# Editing a minibinder against peptide deformylase

The target was peptide deformylase from Carboxylicivirga.

Target sequence: MIFPIAVYGHQVLRKKATKISANYPHLNEFLKDLWATLYRTDGIGLAAPQVGKSIRLFLIDLDVFKDEYPELKGFKKVFINAKLELLESPNKSFSEGCLSLPGIHQTIKRPDKIRIHYKDENFIEHTEEYEGFVARVIQHEYDHLEGHLFIDKLPRLKRIFVKLYVGLVKKRFSNAAYKTVSS

Starting binder sequence: PSIFYILDEIIRSGLFRDEARDIYRRLQRLYNNGDDIEEFRKVKAELFRLIRSFAKSIGTPLFDFIYI

The two are predicted to dock like this:
Amino acid sequence: MIFPIAVYGHQVLRKKATKISANYPHLNEFLKDLWATLYRTDGIGLAAPQVGKSIRLFLIDLDVFKDEYPELKGFKKVFINAKLELLESPNKSFSEGCLSLPGIHQTIKRPDKIRIHYKDENFIEHTEEYEGFVARVIQHEYDHLEGHLFIDKLPRLKRIFVKLYVGLVKKRFSNAAYKTVSS
Amino acid sequence: PSIFYILDEIIRSGLFRDEARDIYRRLQRLYNNGDDIEEFRKVKAELFRLIRSFAKSIGTPLFDFIYI
Repeated sequence: MIFPIAVYGHQVLRKKATKISANYPHLNEFLKDLWATLYRTDGIGLAAPQVGKSIRLFLIDLDVFKDEYPELKGFKKVFINAKLELLESPNKSFSEGCLSLPGIHQTIKRPDKIRIHYKDENFIEHTEEYEGFVARVIQHEYDHLEGHLFIDKLPRLKRIFVKLYVGLVKKRFSNAAYKTVSS
Repeated sequence: PSIFYILDEIIRSGLFRDEARDIYRRLQRLYNNGDDIEEFRKVKAELFRLIRSFAKSIGTPLFDFIYI
């Protein structure tokens, strides 16, 4: 099944997602469908809240960059019940976009280093540290578990303008190349 | 921007037109026939390589065109 992407204004994007157990019903089928949904988009990560499921689960596939960035070969991961720590590091600016805000990109400052505690698809625990681009992508996806969107991190005046602009253009989000849902 | 909108932009620029049109047609077929995840991953990697080349040629960061 290919899920529609919940877009800006959908209430699910603002909920704090709940933890799941290894016995969560139909988890393997959900993961298969979530991967299939991601690969039909121009995204590299997808969180369960973005498909209407307020659970603490997200996917990242950076292996698609392996020809350009060999260090990313094999980076295709499931993150369940993740807990993120921001490590002491410089803030770095990076252009971010989100499948839930089609056509919107903004420069966002975030810490460069993180530690993440999570369970994989087999509910095996991991603690890993990341920096740079990988840390950036993980922080973006983790925000969805907290009900946060990347535009929330803009400076106050720019944030107000961008949120107003997004509100004015959100009717056009149904024109994305992937299925969307607004409520 | 959506995956097809960026391909349309590359095609209109005249840069990498033939490669962009090839990727566009392959993605349309995959979207219509939907079942080959590994072929999706392969074409998506080719797309991201094309977007990187285009972004470099116009002096724009790659991730202005990709969703994270």

All structures and outcomes below were predicted by a model rather than measured, and real binding may differ.

## Round 1: I37T

The binder edit I37T ranked higher than the starting design and was kept. On the binder's third helix, threonine lay against target A36 and Y39, as isoleucine had. A smaller, more polar side chain may have suited this spot, but the unchanged contacts did not explain the gain.

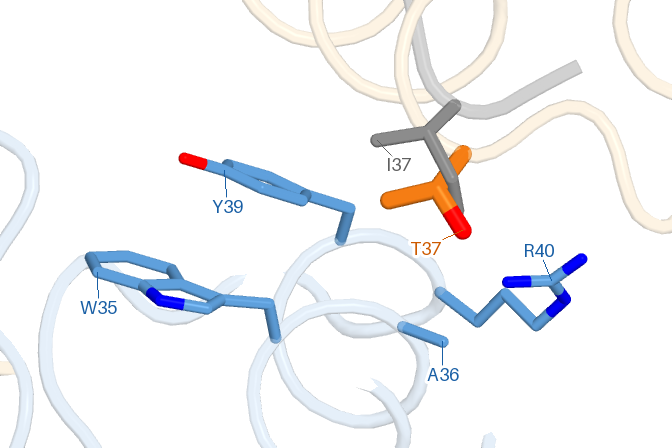
I37T, with the old side chain in gray, the new one in orange, and target W35, A36, Y39 and R40 in blue. These views use one predicted model apiece and draw its polar contacts as dashes; the text follows the consensus of the predictions, so the two can differ.

## Round 2: R41V and I68N

Together, R41V and I68N gave a far poorer predicted binder and were discarded. On the third helix, R41 had formed salt bridges with target D61 and D63 and a hydrogen bond with Y39. The binder's terminal I68 had nestled among target I44, E96, R136, V137 and H140. The variant could not be placed reliably, and the lost charge, the lost hydrophobic packing or both may have been responsible.

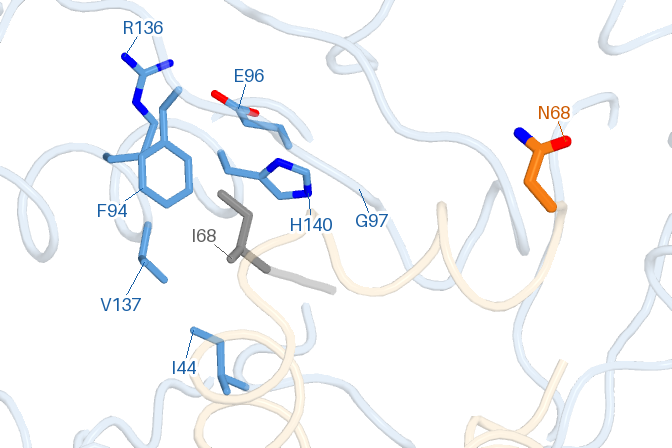
I68N, with the variant overlaid on the earlier pose, among target I44, E96, R136, V137 and H140.

## Round 3: P1K and F65V

The pair P1K and F65V ranked far lower and was dropped. Binder P1 had rested on target A177, whereas lysine found no lasting partner. Binder position 65 only grazed target D42 and H105 with either side chain. Such small contact changes left the large drop unexplained, although either edit might have altered the shape of its loop.

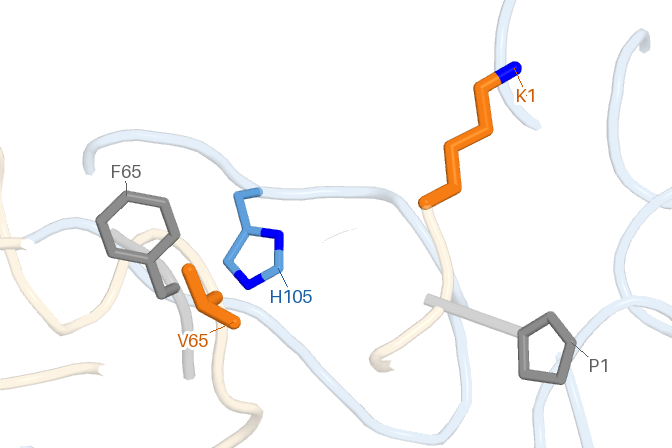
P1K and F65V, with the old binder overlaid on the new pose and target H105 shown.

## Round 4: L62K

L62K was predicted to diminish binding greatly and was not kept. The loop leucine had brushed target F65, while lysine made no stable contact. Elsewhere, binder T37, F63 and Y67 lost contacts with target A36, H105 and P102, respectively, though binder R52 reached target F65. A charge beside this aromatic surface may have unsettled the loop.

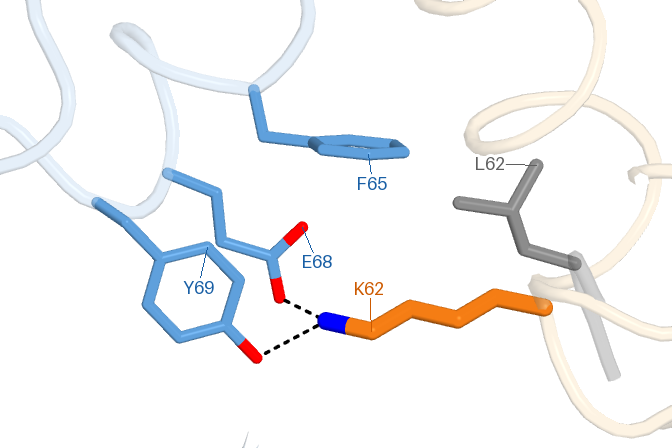
L62K beside target F65, E68 and Y69.

## Round 5: F4Y

F4Y ranked about level with the best design so far, so F4 stayed. Neither ring held a steady contact from the binder's N-terminal loop, which suggested that the added hydroxyl had little to engage.

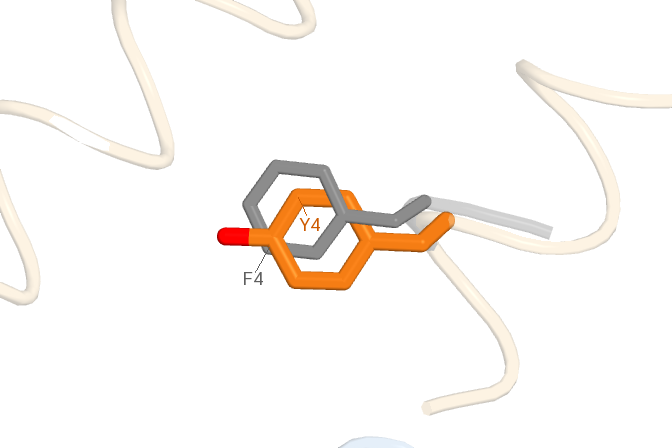
F4Y, with no target residue near enough to be drawn.

## Round 6: I66G

With I66G, the design was far less likely to bind, by the model, and the edit was rejected. In the binder's C-terminal loop, I66 had leaned on target F65 while its backbone hydrogen-bonded to target H105. The variant had no dependable pose. Glycine removed the hydrophobic side chain and probably made the loop harder to hold in place.

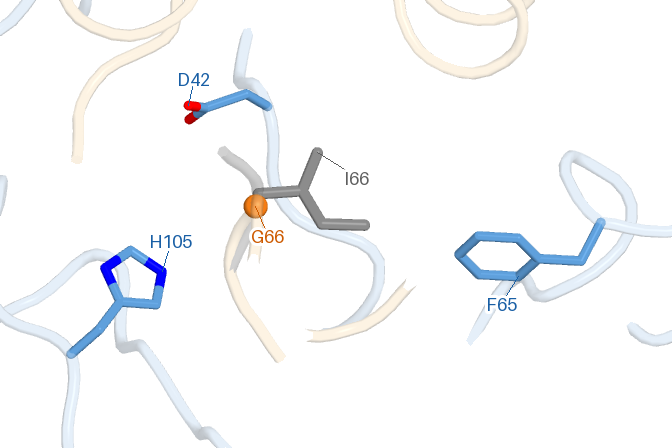
I66G with target D42, F65 and H105.

## Round 7: Y31F

Y31F produced a better predicted binder and was carried forward with I37T. On the second helix, tyrosine had hydrogen-bonded to the backbone of target R40, whereas phenylalanine packed against that residue. Binder R52 also lost its salt bridge to target E68. Ring packing may have been worth more here than a hydroxyl that had to shed water to bond.

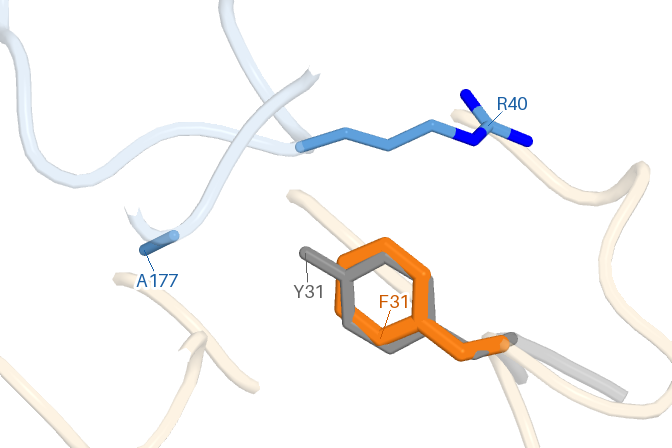
Y31F with target R40 and A177.

## Round 8: F31I

At the same position, F31I ranked lower, and phenylalanine remained. Isoleucine did not maintain the contact with target R40. Hydrophobicity alone therefore seemed insufficient, as the shorter, branched side chain lacked the ring's reach and flat face.

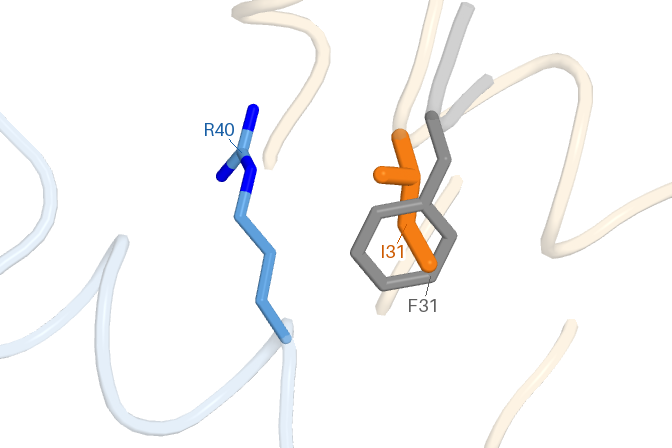
F31I near target R40.

## Round 9: I3V and Y67F

Combining I3V with Y67F was predicted to diminish binding, and the pair was set aside. Binder F67 kept the ring's contacts with target D42, G97, C98, L99, P102 and H105, but hydrogen bonds to the backbones of target G103 and D42 disappeared. Binder V3 only skimmed target A177, where isoleucine had packed, and other contacts shifted too. The missing hydroxyl was a plausible cause, though it was not tested alone.

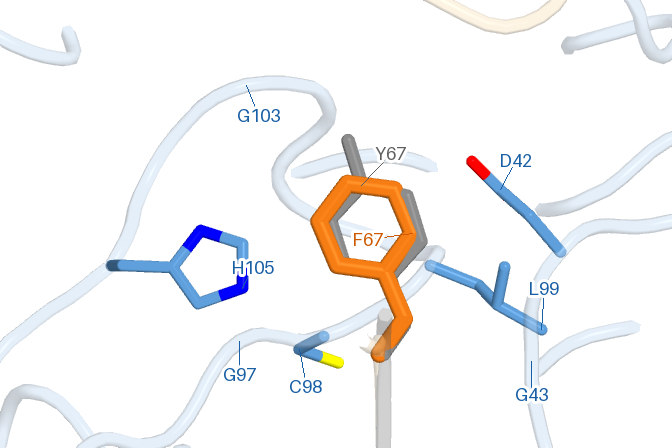
Y67F among target D42, G97, C98, L99, G103 and H105.

## Round 10: D64S

D64S left the ranking essentially unchanged and was not adopted. This loop position exchanged a hydrogen bond to target S95 for one from its backbone to target H105. Binder Y5 gained contact with target G103, while binder F63 and Y67 lost backbone hydrogen bonds. The gains and losses may have cancelled.

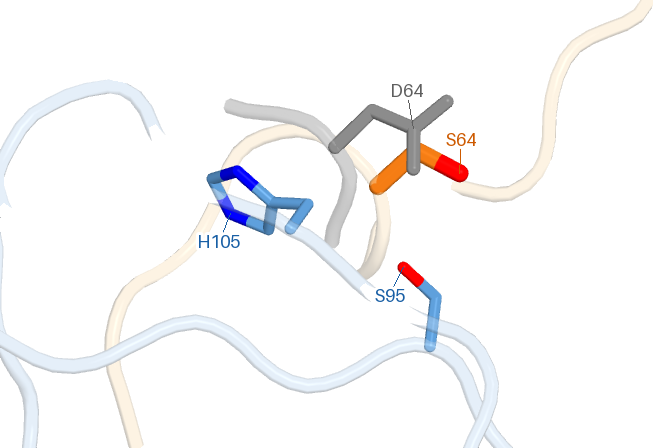
D64S beside target S95 and H105.

## Round 11: S2L and D64N

A design carrying S2L and D64N was about as likely to bind, by the model, and neither edit was retained. Leucine gave up the hydrogen bond from binder S2 to the backbone of target N175. Asparagine preserved the bond to target S95 and added a backbone bond to H105. Together with round 10, this suggested that binder position 64 did not need a negative charge.

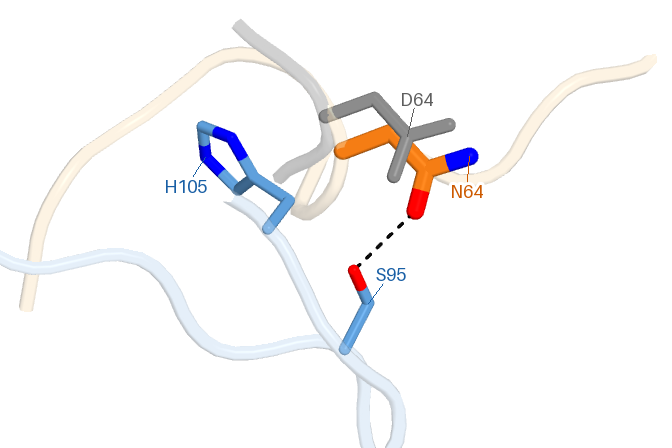
D64N beside target S95 and H105.

## Round 12: I3V and A45I

I3V and A45I were jointly predicted to boost binding, and both entered the best design so far. On the third helix, I45 met target V64 as alanine had, while binder V3 again only grazed target A177. Binder Y5 gained packing against target P102 and G103, and binder R41 reached target V64 but lost its hydrogen bond to Y39. Fuller hydrophobic cover of V64 could explain the gain, although neither edit was isolated.

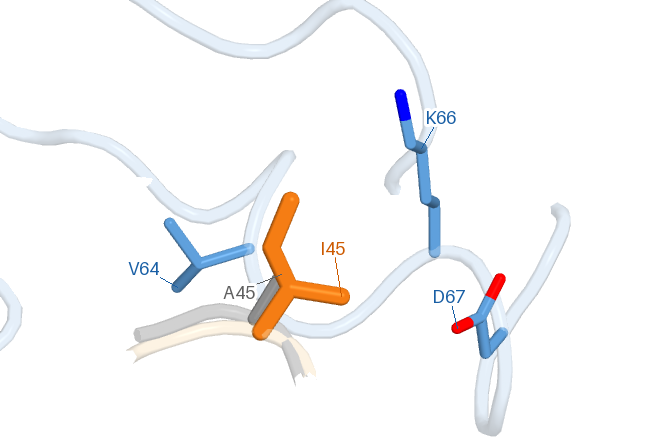
A45I with target V64, K66 and D67.

## Round 13: I6V and F63A

The combination of I6V and F63A ranked higher and was carried forward. Position 6, on the first helix, stayed in faint contact with target D42. Binder F63 had lain against target F94 and F133, whereas alanine met F94 and S95 and made a backbone hydrogen bond to H105. Binder R41 also regained its bond to target Y39. The smaller residue at 63 may have let the loop settle closer, but I6V could have contributed.

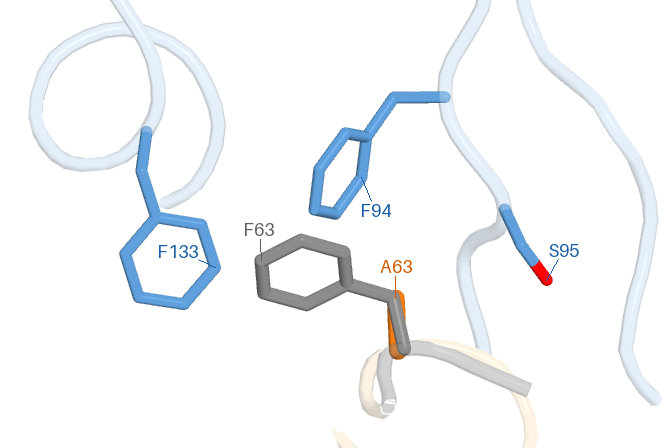
F63A with target F94, S95 and F133.

## Round 14: K44R

K44R made a far poorer predicted binder, so lysine stayed. From the third helix, K44 had hydrogen-bonded to the backbones of target L38, T41 and G43. Arginine lost the bond to L38, and binder F31, F40 and R41 lost contacts with target R40 or Y39, although binder D35 gained a salt bridge to R40. The backbone carbonyls seemed to accommodate lysine's compact ammonium group better than a broad guanidinium of equal charge.

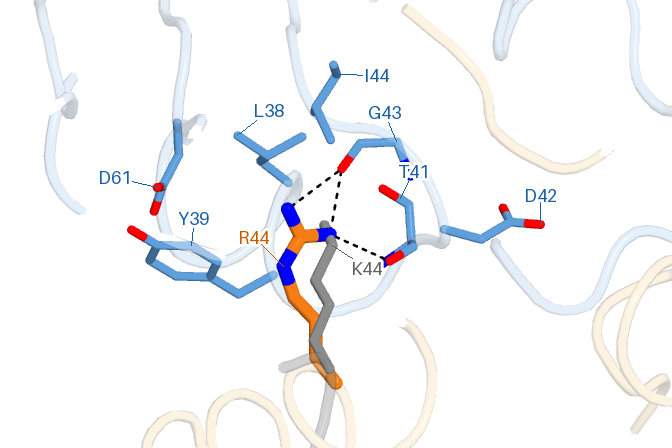
K44R among target L38, Y39, T41, D42 and G43.

## Round 15: V3G and F4Y

V3G with F4Y ranked lower, and both were dropped. Glycine formed a backbone hydrogen bond with target A177. Tyrosine kept the ring's packing against target T41, D42 and A177 and bonded to the backbone of R40. These added contacts did not explain the decline, though glycine's flexibility or the cost of desolvating the hydroxyl might have outweighed them.

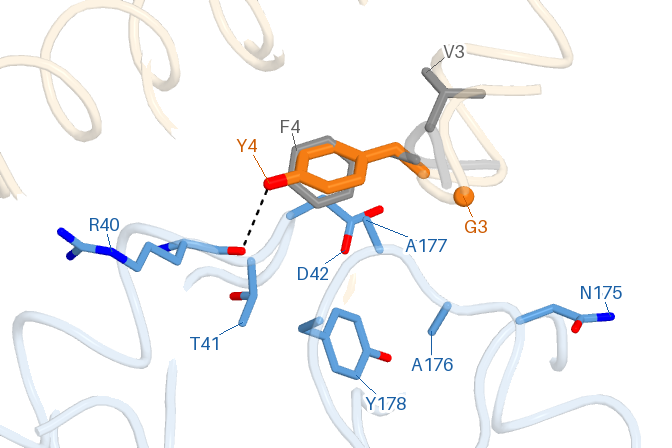
V3G and F4Y with target R40, T41, D42 and A177.

## Round 16: Y5E and K44R

Pairing Y5E with K44R left the design far less likely to bind, by the model, and neither was kept. Glutamate lost the contacts that binder Y5 had made from the first helix with target P102 and G103. Arginine again missed the backbone of target L38. Because K44R alone had caused a large drop, the effect of Y5E remained uncertain.

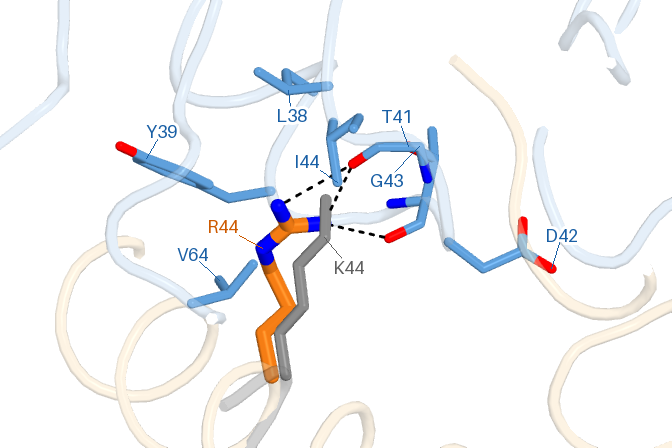
K44R with target L38, Y39, T41, G43 and V64.

## Round 17: K44T and A63H

K44T and A63H together ranked far lower and were rejected. Threonine bonded to the backbone of target Y39 but was apparently too short to reach L38, T41 and G43. Histidine stayed against target F94 and S95 while losing the backbone bond to H105. The result fitted a need for lysine at binder position 44, although A63H may have shared the blame.

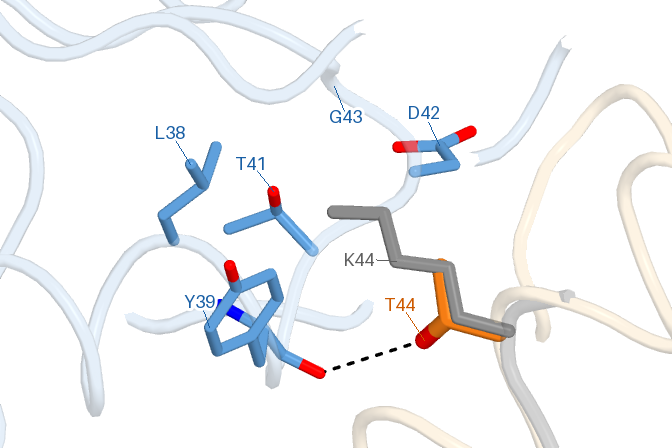
K44T among target L38, Y39, T41, D42 and G43.

## The design with I3V, I6V, Y31F, I37T, A45I and F63A

The design from round 13 was the best overall. It ranked far higher than the start, and its interface was predicted with confidence.

Final binder sequence: PSVFYVLDEIIRSGLFRDEARDIYRRLQRLFNNGDDTEEFRKVKIELFRLIRSFAKSIGTPLADFIYI

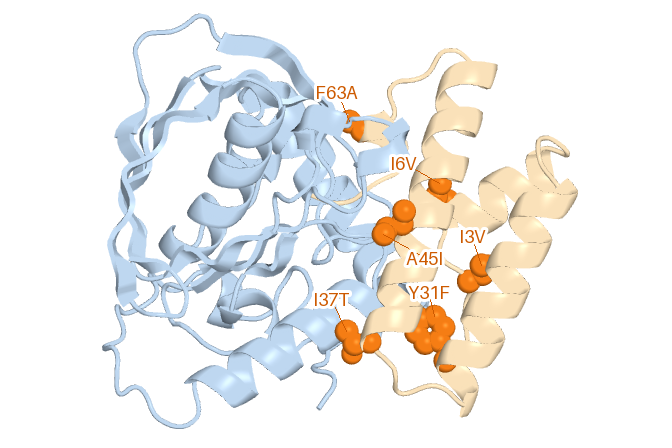
The final complex, with the target in pale blue, the binder in pale orange and the side chains that differ from the start as orange spheres.

## What the predictions favored

The modelled interface rested mainly on the binder's third helix and C-terminal loop. On the helix, the predictions favored lysine at 44 for the backbones of target L38, T41 and G43, and threonine over isoleucine at 37. The best design also set arginine at 41 against target D61 and D63, and hydrophobic I45 and F48 against target V64, though none of these was tested alone. On the second helix, phenylalanine at 31 suited target R40 better than tyrosine or isoleucine.

In the loop, the favored design placed hydrophobic L62 and I66 against target F65, Y67 within hydrogen-bonding reach of target G103, and I68 beside target I44, V137 and H140. Binder position 63 needed no more than alanine, and 64 tolerated the small polar residues aspartate, serine and asparagine.

The predictions argued most clearly against arginine at binder position 44, lysine at 62 and glycine at 66. Paired edits also suggested caution in replacing binder P1, R41, F65, Y67 or I68. Neither a conserved charge nor extra hydrogen bonds guaranteed a better predicted binder.